The target is a STAS domain-containing protein from Beijerinckiaceae.

Target sequence: MGETQGNTAPSNRAQEPRRARIVELPAALDLKAAAPLVAELLACRGDELLVDASRVERLGGQCLQALMSAAMTWKADELPLAIVDASQDFIDGLRRFGVALEDLTDRDFTK

Starting binder sequence: SDDDLAAFFYHYVLTDPEKRAAFEEAESPEEREEVIADAFVRYLAKKRGPEGFPRSLEGTLEAIESFLAFLRRLL

Here is the predicted structure of the unmutated complex.
């Protein structure tokens, strides 16, 4: 009885069948954030990924590299990655490096 | 990579005094590091386009760590 794992409330909320992961980007995507960002993205590998860019106030080049290589990694894995709710500051940051939001996001996934 | 960092260093030091001036005018160590980091990525993007970036997250982590080690030796 106590060994029954059938209780769905606490353990099942994070394990829906879709397996979409959400990464919330910090306001400052600067040099200090770059390695932690890569580590967080790697921890999500193998799952569909939504990257929430709504809080971003500044985008540095090293964090951009992480997002670019993540997009390439998910594409190679044939899993969708999408940037969602991108702030204007995030979009402006991409523009400074000549990158369009469409270069980072799977169009089908964002529908 | 070490080759990309060496080419960037020659470009940053030898050919663009405005980037050196921006580096010297930075008000904090963190701002100084960000000036160099942004210049490096722009250099790679201009020279190589999207193919100048690592194609994997593991490669990007190595590039970041190599870049941080470069900054520590430079600064």
């Amino acid at each position: 009885m106590g060994e029954t794992q059938g209780n769905t409330a606490p353990s099942n909320r994070a394990q829906e069948p879709r397996r979409a992961r959400i990464v919330e980007l910090p306001a400052a995507l600067d040099l200090k954030a770059a390695a932690p960002l890569v580590a967080e993205l790697l921890a999500c590998r193998g799952d569909e990924l939504l990257v929430d860019a709504s809080r971003v106030e500044r985008l540095g080049g090293q964090c951009l590299q992480a997002l670019m290589s993540a997009a390439m990694t998910w594409k190679a894995d044939e899993l969708p990655l999408a940037i969602v709710d991108a702030s204007q500051d995030f979009i402006d940051g991409l523009r400074r490096f000549g990158v369009a939001l469409e270069d980072l996001t799977d169009r089908d996934f964002t529908k | 990579s070490d080759d990309d960092l060496a080419a960037f260093f020659y470009h940053y030091v030898l050919t663009d005094p405005e980037k050196r001036a921006a580096f010297e005018e930075a008000e904090s160590p963190e701002e100084r590091e960000e000036v160099i980091a942004d210049a490096f990525v722009r250099y790679l993007a201009k020279k190589r386009g999207p193919e100048g970036f690592p194609r994997s997250l593991e490669g990007t982590l190595e590039a970041i760590e190599s870049f941080l080690a470069f900054l520590r030796r430079l600064l």

All structures and binding outcomes here are computed predictions, not measurements.

## Variant 1

The binder's replacements are phenylalanine 40 to tyrosine in helix 3 and isoleucine 64 to arginine in helix 4. Phe40 grazes target Gln62, and Ile64 rests on target Ala34. What outcome would you anticipate?

Essentially no change is predicted, so the starting design remains the incumbent, the best so far. Tyr40 makes no lasting contact, and Arg64 only skims the target.

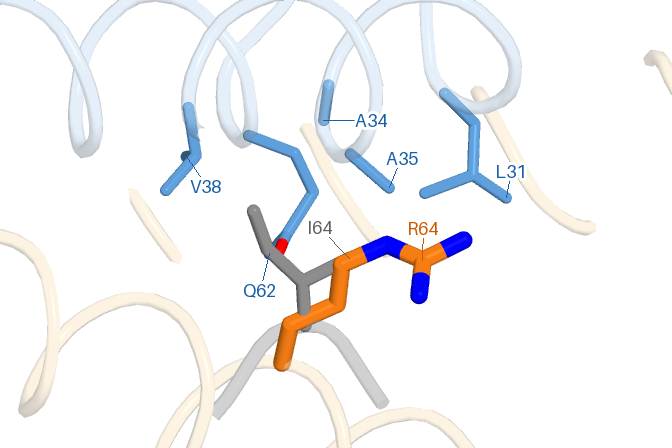
Isoleucine 64 (gray) to arginine (orange), with target Leu31, Ala34, Ala35 and Gln62 in blue. These views use one predicted model apiece and draw its polar contacts as dashes; only those that persist from model to model count as bonds in the text.

## Variant 2

Binder Ala45 brushes target Phe97, and binder Leu61 lies against target Ala35. Do alanine 45 to phenylalanine and leucine 61 to valine make the variant bind more tightly than the incumbent?

No, it is predicted to bind about as tightly, and is set aside. Phe45 reaches target Gly98 and Val99, and Val61 meets target Val38, but binder Phe67 leaves target Leu31. Gains and losses may cancel.

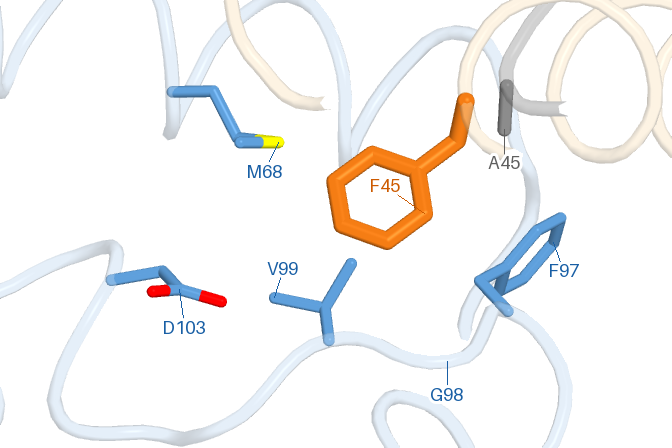
Alanine 45 to phenylalanine, beside target Phe97, Gly98 and Val99.

## Variant 3

What do valine 41 to alanine, leucine 61 to tyrosine and leucine 71 to glycine do to binding? Val41 sits against target Gly61 and Phe97, Leu61 meets target Ala35, and Leu71 grazes target Leu31.

They greatly impair predicted binding, leaving no reliable model of the complex. Tyrosine may crowd the interface, or glycine may loosen helix 4, but neither effect is isolated.

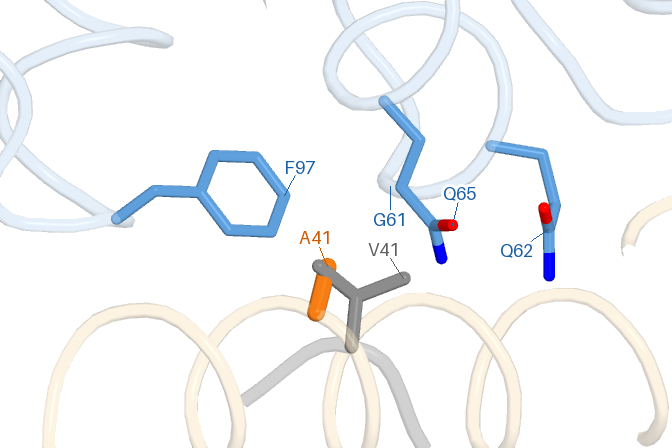
Valine 41 to alanine, near target Gly61 and Phe97.

## Variant 4

Binder Glu34 hydrogen-bonds to target Leu31's backbone but lies near the target's similarly charged Asp30. Binder Phe67 also touches Leu31, while Glu65 has no steady partner. What would you expect from glutamate 34 to lysine, glutamate 65 to tyrosine and phenylalanine 67 to glutamine?

Predicted binding hardly changes, and the incumbent stays. Lys34 disengages, Tyr65 brushes target Ala35, and Gln67 hydrogen-bonds to target Gln65. That bond and reduced repulsion may offset the lost contacts.

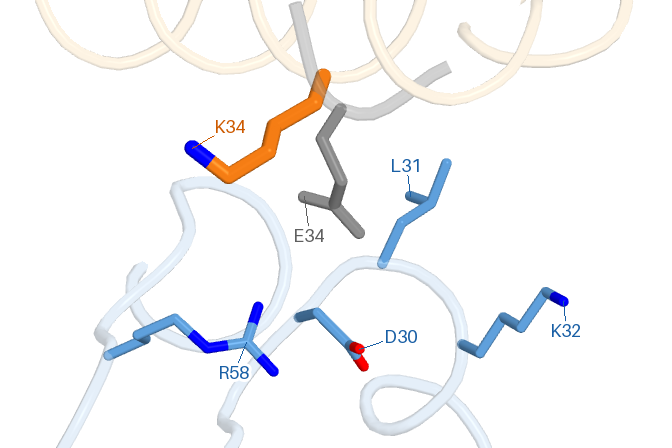
Glutamate 34 to lysine, near target Asp30 and Leu31.

## Variant 5

Binder Leu44 has no steady target contact, loop residue Arg55 leans on target Met72, and Glu58 forms a salt bridge with target Arg45. Is binding tighter with leucine 44 to phenylalanine, arginine 55 to lysine and glutamate 58 to alanine?

No, it is predicted to be weaker. Phe44 stays unengaged and Lys55 still meets Met72, making the lost salt bridge the likeliest cause.

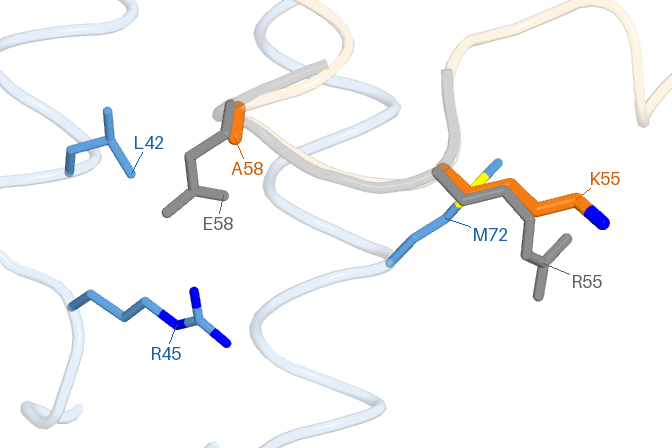
Arginine 55 to lysine and glutamate 58 to alanine, with target Arg45 and Met72.

## Variant 6

How do glutamate 34 to lysine, valine 41 to arginine and leucine 57 to aspartate affect binding? Glu34 contacts target Asp30 and Leu31, Val41 meets target Gly61 and Phe97, and Leu57 nestles among target Val38, Leu41, Leu42 and Ala70.

They severely impair predicted binding, and the binder cannot be placed with confidence. Burying charges at 57 and 41 against nonpolar surfaces is probably costly.

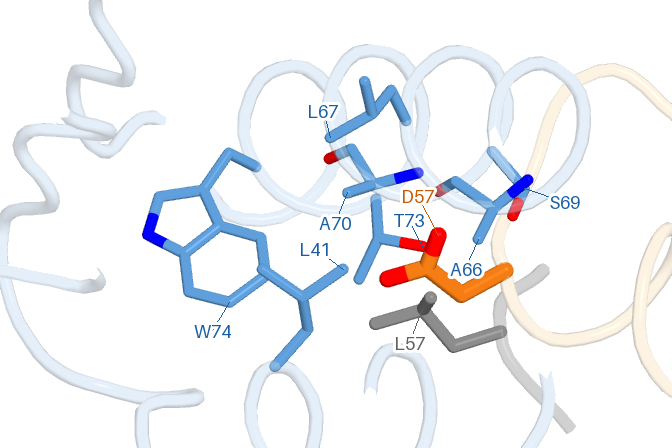
Leucine 57 to aspartate, laid onto the incumbent's pose near target Leu41 and Ala70.

## Variant 7

In binder helix 3, Glu34 and Asp38 hydrogen-bond to the backbones of target Leu31 and Gly61 respectively, and Val41 touches target Gly61 and Phe97. What would you anticipate from glutamate 34 to histidine, aspartate 38 to histidine and valine 41 to glutamine?

A steep decline is predicted, with no trustworthy bound structure. Disturbing both hydrogen bonds and a nonpolar contact together may unseat the helix.

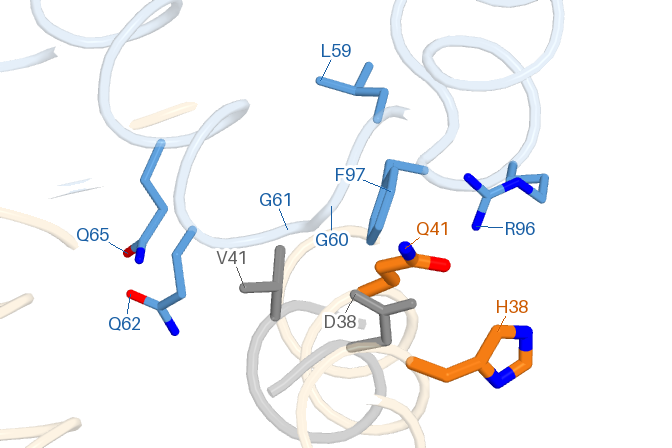
Valine 41 to glutamine and aspartate 38 to histidine, laid onto the incumbent's pose near target Gly61 and Phe97.

## Variant 8

Binder Ala37 touches target Leu31, Phe40 grazes target Gln62, and Ile64 meets target Ala34. Does a variant with alanine 37 to glycine, phenylalanine 40 to leucine and isoleucine 64 to leucine bind more tightly?

Yes, tighter binding is predicted, and it becomes the incumbent. Gly37 and Leu40 make no steady contacts, whereas Leu64 spans target Ala34, Ala35 and Gln62. Leucine's shape may suit this alanine patch, though its contribution is not isolated.

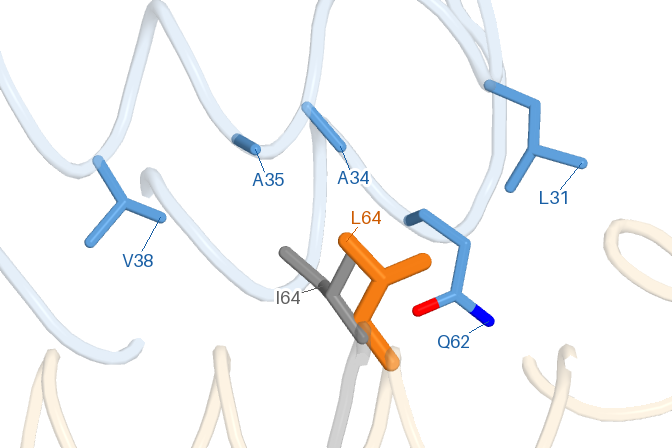
Isoleucine 64 to leucine, with target Ala34, Ala35 and Gln62.

## Variant 9

What do arginine 32 to lysine and threonine 60 to phenylalanine do to binding? Arg32 has no steady target partner. Thr60, in helix 4, touches target Gln65 and Ala66 and hydrogen-bonds to target Ser69.

They enhance predicted binding, and both are carried forward. Binder Lys32 remains unengaged, while Phe60 covers target Val38, Gln62, Gln65 and Ala66. The ring's broader packing probably outweighs the lost hydrogen bond.

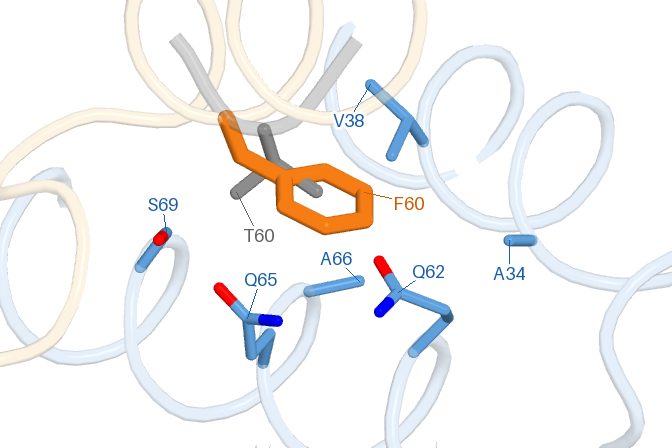
Threonine 60 to phenylalanine, among target Val38, Gln62, Gln65 and Ala66.

## Variant 10

Binder Glu30 forms a salt bridge with target Lys32, and Glu33 now rests on target Leu31. If you tried glutamate 30 to aspartate and glutamate 33 to leucine, what would you expect?

Predicted binding declines. Both contacts survive, so they explain little, although binder Leu64 slips off target Ala35.

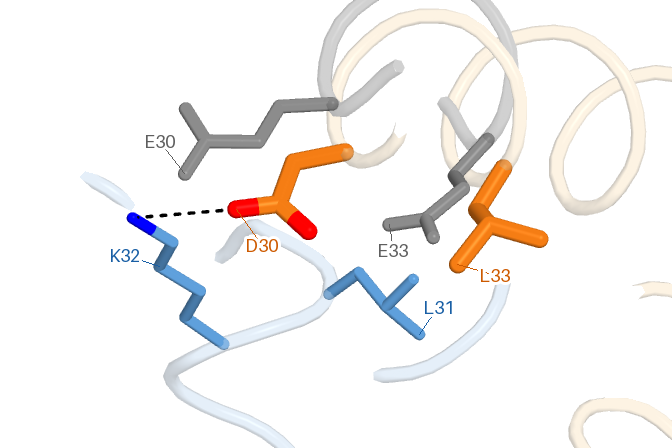
Glutamate 30 to aspartate and glutamate 33 to leucine, beside target Leu31 and Lys32.

## Variant 11

Binder Glu30 pairs with target Lys32, Glu34 bonds to target Leu31, and Phe60 reaches from target Val38 to Ala66. Do glutamate 30 to tryptophan, glutamate 34 to arginine and phenylalanine 60 to methionine tighten binding?

No, modelled binding is weaker. Trp30 trades the salt bridge for contact with target Asp30, Arg58 and Gly60. Arg34 approaches the target's positive Arg96, and Met60 misses Val38. Any of these could contribute.

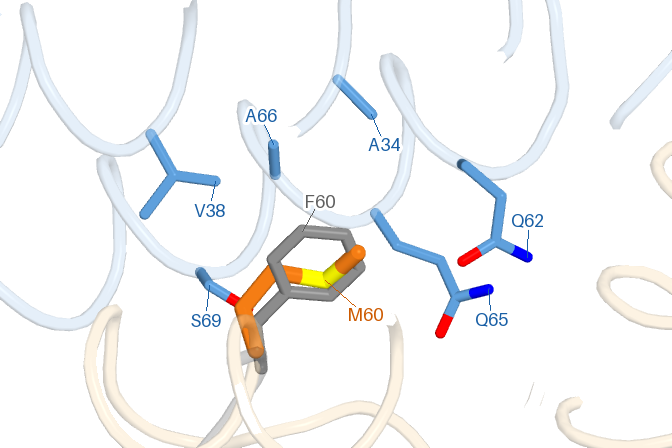
Phenylalanine 60 to methionine, with target Val38, Gln62 and Gln65.

## Variant 12

How does binding respond to glutamate 58 to lysine and phenylalanine 60 to isoleucine? Glu58 pairs with target Arg45, and Phe60 covers target Val38, Gln62, Gln65 and Ala66.

Predicted binding is greatly impaired. Lys58 loses the salt bridge, and Ile60 exchanges target Gln62 for Ser69. Reversing the charge near Arg45 and removing the ring plausibly both hurt.

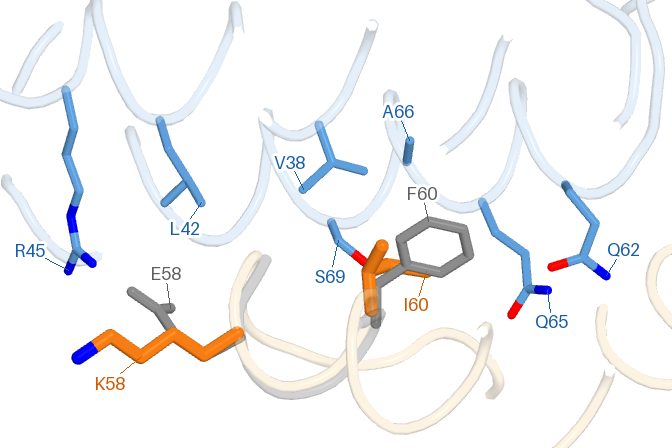
Phenylalanine 60 to isoleucine and glutamate 58 to lysine, with target Val38, Arg45 and Gln62.

## Variant 13

Binder Leu40 brushes target Gln62, Arg42 lies on target Phe97, and Phe67 contacts target Leu31 and Gln62. What would you anticipate from leucine 40 to serine, arginine 42 to tyrosine and phenylalanine 67 to lysine?

A large decline is predicted. Tyr42 keeps the Phe97 contact, but Ser40 disengages and Lys67 only skims target Gln62 and Gln65. Uncovering hydrophobic Leu31, which binder Glu33 also leaves, may contribute, as may the loss of binder Glu30's salt bridge.

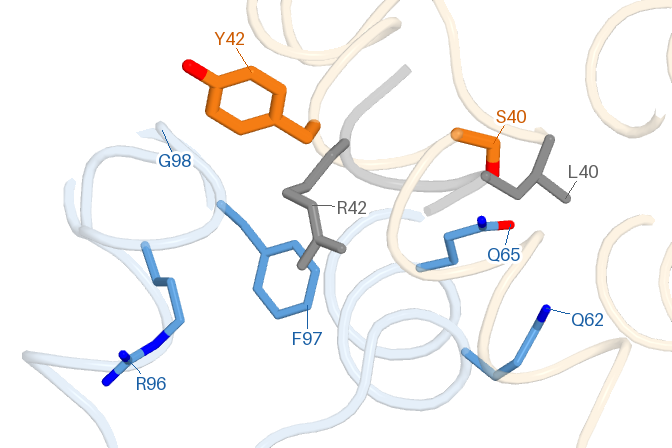
Arginine 42 to tyrosine and leucine 40 to serine, near target Gln62 and Phe97.

## Variant 14

Binder Glu34 and Phe67 both contact target Leu31, from helices 3 and 4. Does the variant with glutamate 34 to tryptophan and phenylalanine 67 to lysine bind more tightly?

No, it is predicted to bind far less tightly. Trp34 spreads over target Leu29, Asp30 and Arg58 through Gly60, and Lys67 hydrogen-bonds to target Gln62 and Gln65. Neither holds Leu31, and the new contacts apparently do not compensate.

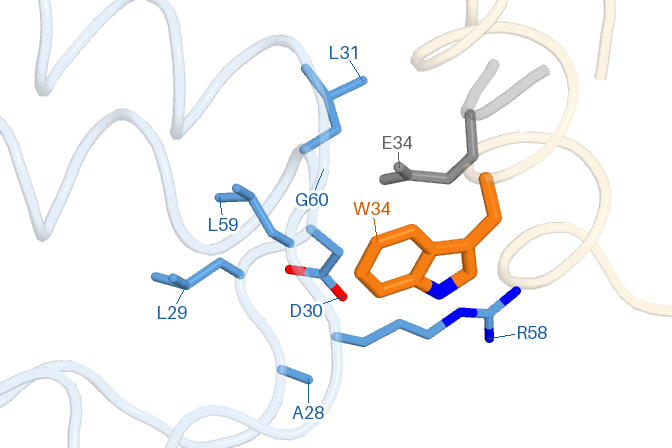
Glutamate 34 to tryptophan, with target Asp30, Leu31 and Arg58.

## Variant 15

What do threonine 15 to alanine, valine 41 to alanine and lysine 46 to glutamate do to binding? Val41 touches target Gly61, Gln65 and Phe97, while Thr15 in helix 1 and Lys46 in helix 3 lack steady target contacts.

They greatly enhance predicted binding, giving a new incumbent. Ala41 still meets Gly61 and Phe97, and binder Phe53 gains target Val99. A smaller residue may let helix 3 settle closer, but Ala15 and Glu46, though unengaged, could act indirectly. Ala41 also appears in variant 3, suggesting that its companions there cause that decline.

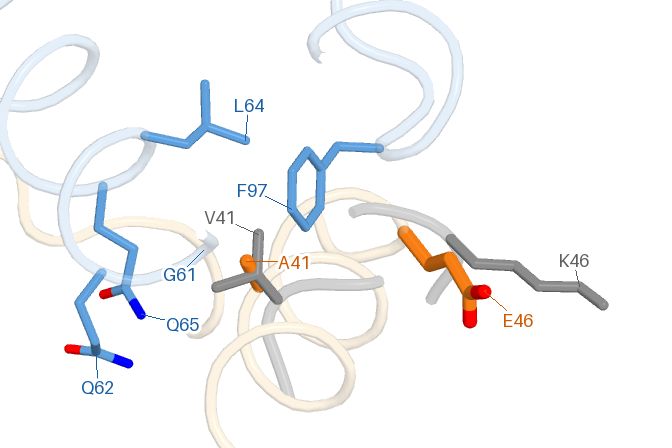
Valine 41 to alanine and lysine 46 to glutamate, with target Gly61, Gln65 and Phe97.

## Variant 16

Binder Glu30 now lacks a steady partner, Ala45 grazes target Phe97 and Val99, and Leu61 touches target Val38. What would you expect from glutamate 30 to aspartate, alanine 45 to serine and leucine 61 to isoleucine?

Essentially no change is predicted, so the incumbent stays. Asp30 pairs with target Lys32, Ser45 hydrogen-bonds to Phe97's backbone, and Ile61 keeps Val38. The polar gains may only repay the cost of displacing water.

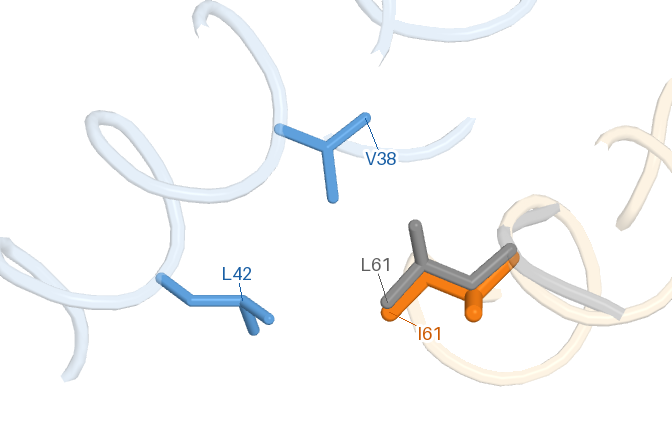
Leucine 61 to isoleucine, beside target Val38 and Leu42.

## Variant 17

Binder Glu30 is unengaged, while Phe60 covers target Ala34, Val38, Gln62, Gln65 and Ala66. Is binding tighter with glutamate 30 to tryptophan and phenylalanine 60 to glutamine?

No, it is computed to be much weaker. Trp30 leans on target Lys32. Gln60 hydrogen-bonds to Gln65 but abandons Ala34, Val38 and Gln62, suggesting that a polar bond poorly replaces the ring's packing.

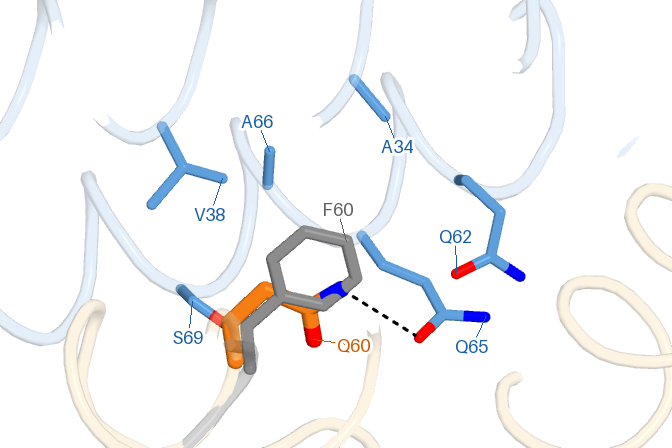
Phenylalanine 60 to glutamine, among target Ala34, Val38 and Gln65.

## Variant 18

How do arginine 42 to valine and leucine 57 to histidine affect binding? Arg42 rests on target Phe97, and Leu57 fills a pocket lined by target Val38, Leu41, Leu42, Ser69 and Ala70.

They sharply impair predicted binding. Val42 retains Phe97, and His57 stays in the pocket, reaching target Trp74, but the binder's loop loses contacts with target Ser69 and Val99. A polar ring probably suits this greasy pocket poorly.

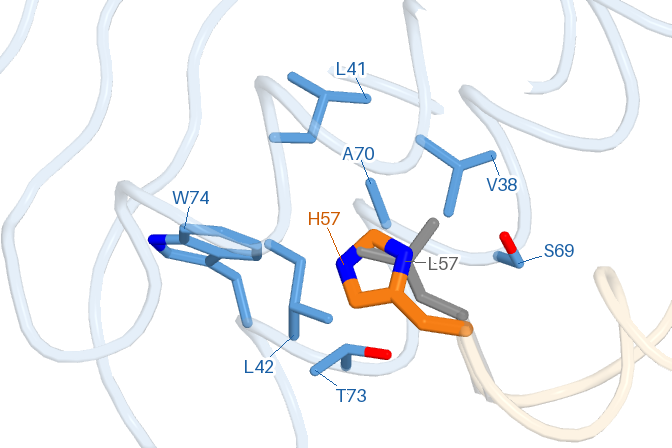
Leucine 57 to histidine, among target Val38, Leu41, Leu42 and Trp74.

## Variant 19

Binder Glu34 and Phe67 hold target Leu31, while Gly37 lightly touches target Gly61 and Gln62. What would you anticipate from glutamate 34 to leucine, glycine 37 to histidine and phenylalanine 67 to threonine?

Predicted binding falls steeply, with no dependable structure to interpret. Histidine may crowd the target while the other replacements loosen the hold on Leu31.

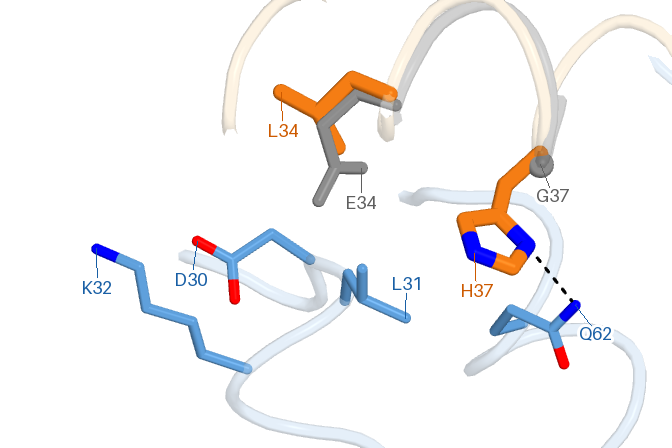
Glutamate 34 to leucine and glycine 37 to histidine, laid onto the incumbent's pose near target Leu31 and Gln62.

## What the target wants

The best design is variant 15, which also carries the replacements of variants 8 and 9 and is predicted to bind far better than the start.

Final binder sequence: SDDDLAAFFYHYVLADPEKRAAFEEAESPEEKEEVIGDALARYLAEKRGPEGFPRSLEGFLEALESFLAFLRRLL

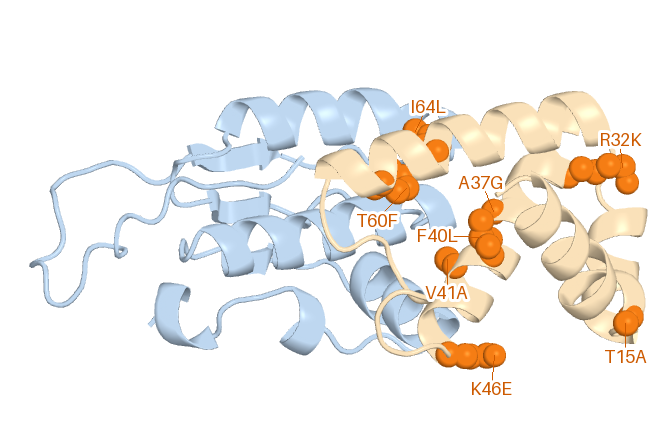
The final complex, with the target pale blue, the binder pale orange and side chains that differ from the start as orange spheres.

The predictions favor a hydrophobic face on binder helix 4: leucine at 57 in the pocket around target Leu41, phenylalanine at 60 across target Val38 and Gln62, and leucine at 64 over target Ala34 and Ala35. Beside them, they favor glutamate at 58 opposite target Arg45. The preceding loop adds contacts with target Ser69, Met72 and Val99.

On helix 3, the favored design has a small alanine at 41 against target Gly61 and Phe97, with Glu34 and Asp38 accepting hydrogen bonds from the target's backbone. Binder Glu34 and Phe67 together cover target Leu31. Variants replacing either usually fare worse, although variant 4 shows that neither is indispensable.

The predictions argue against polar or charged residues at 57, losing the ring at 60 or the acid at 58, long polar residues at 41, and lysine at 67. Extra contacts alone do not ensure better predicted binding, and because every variant combines replacements, each preference remains an inference.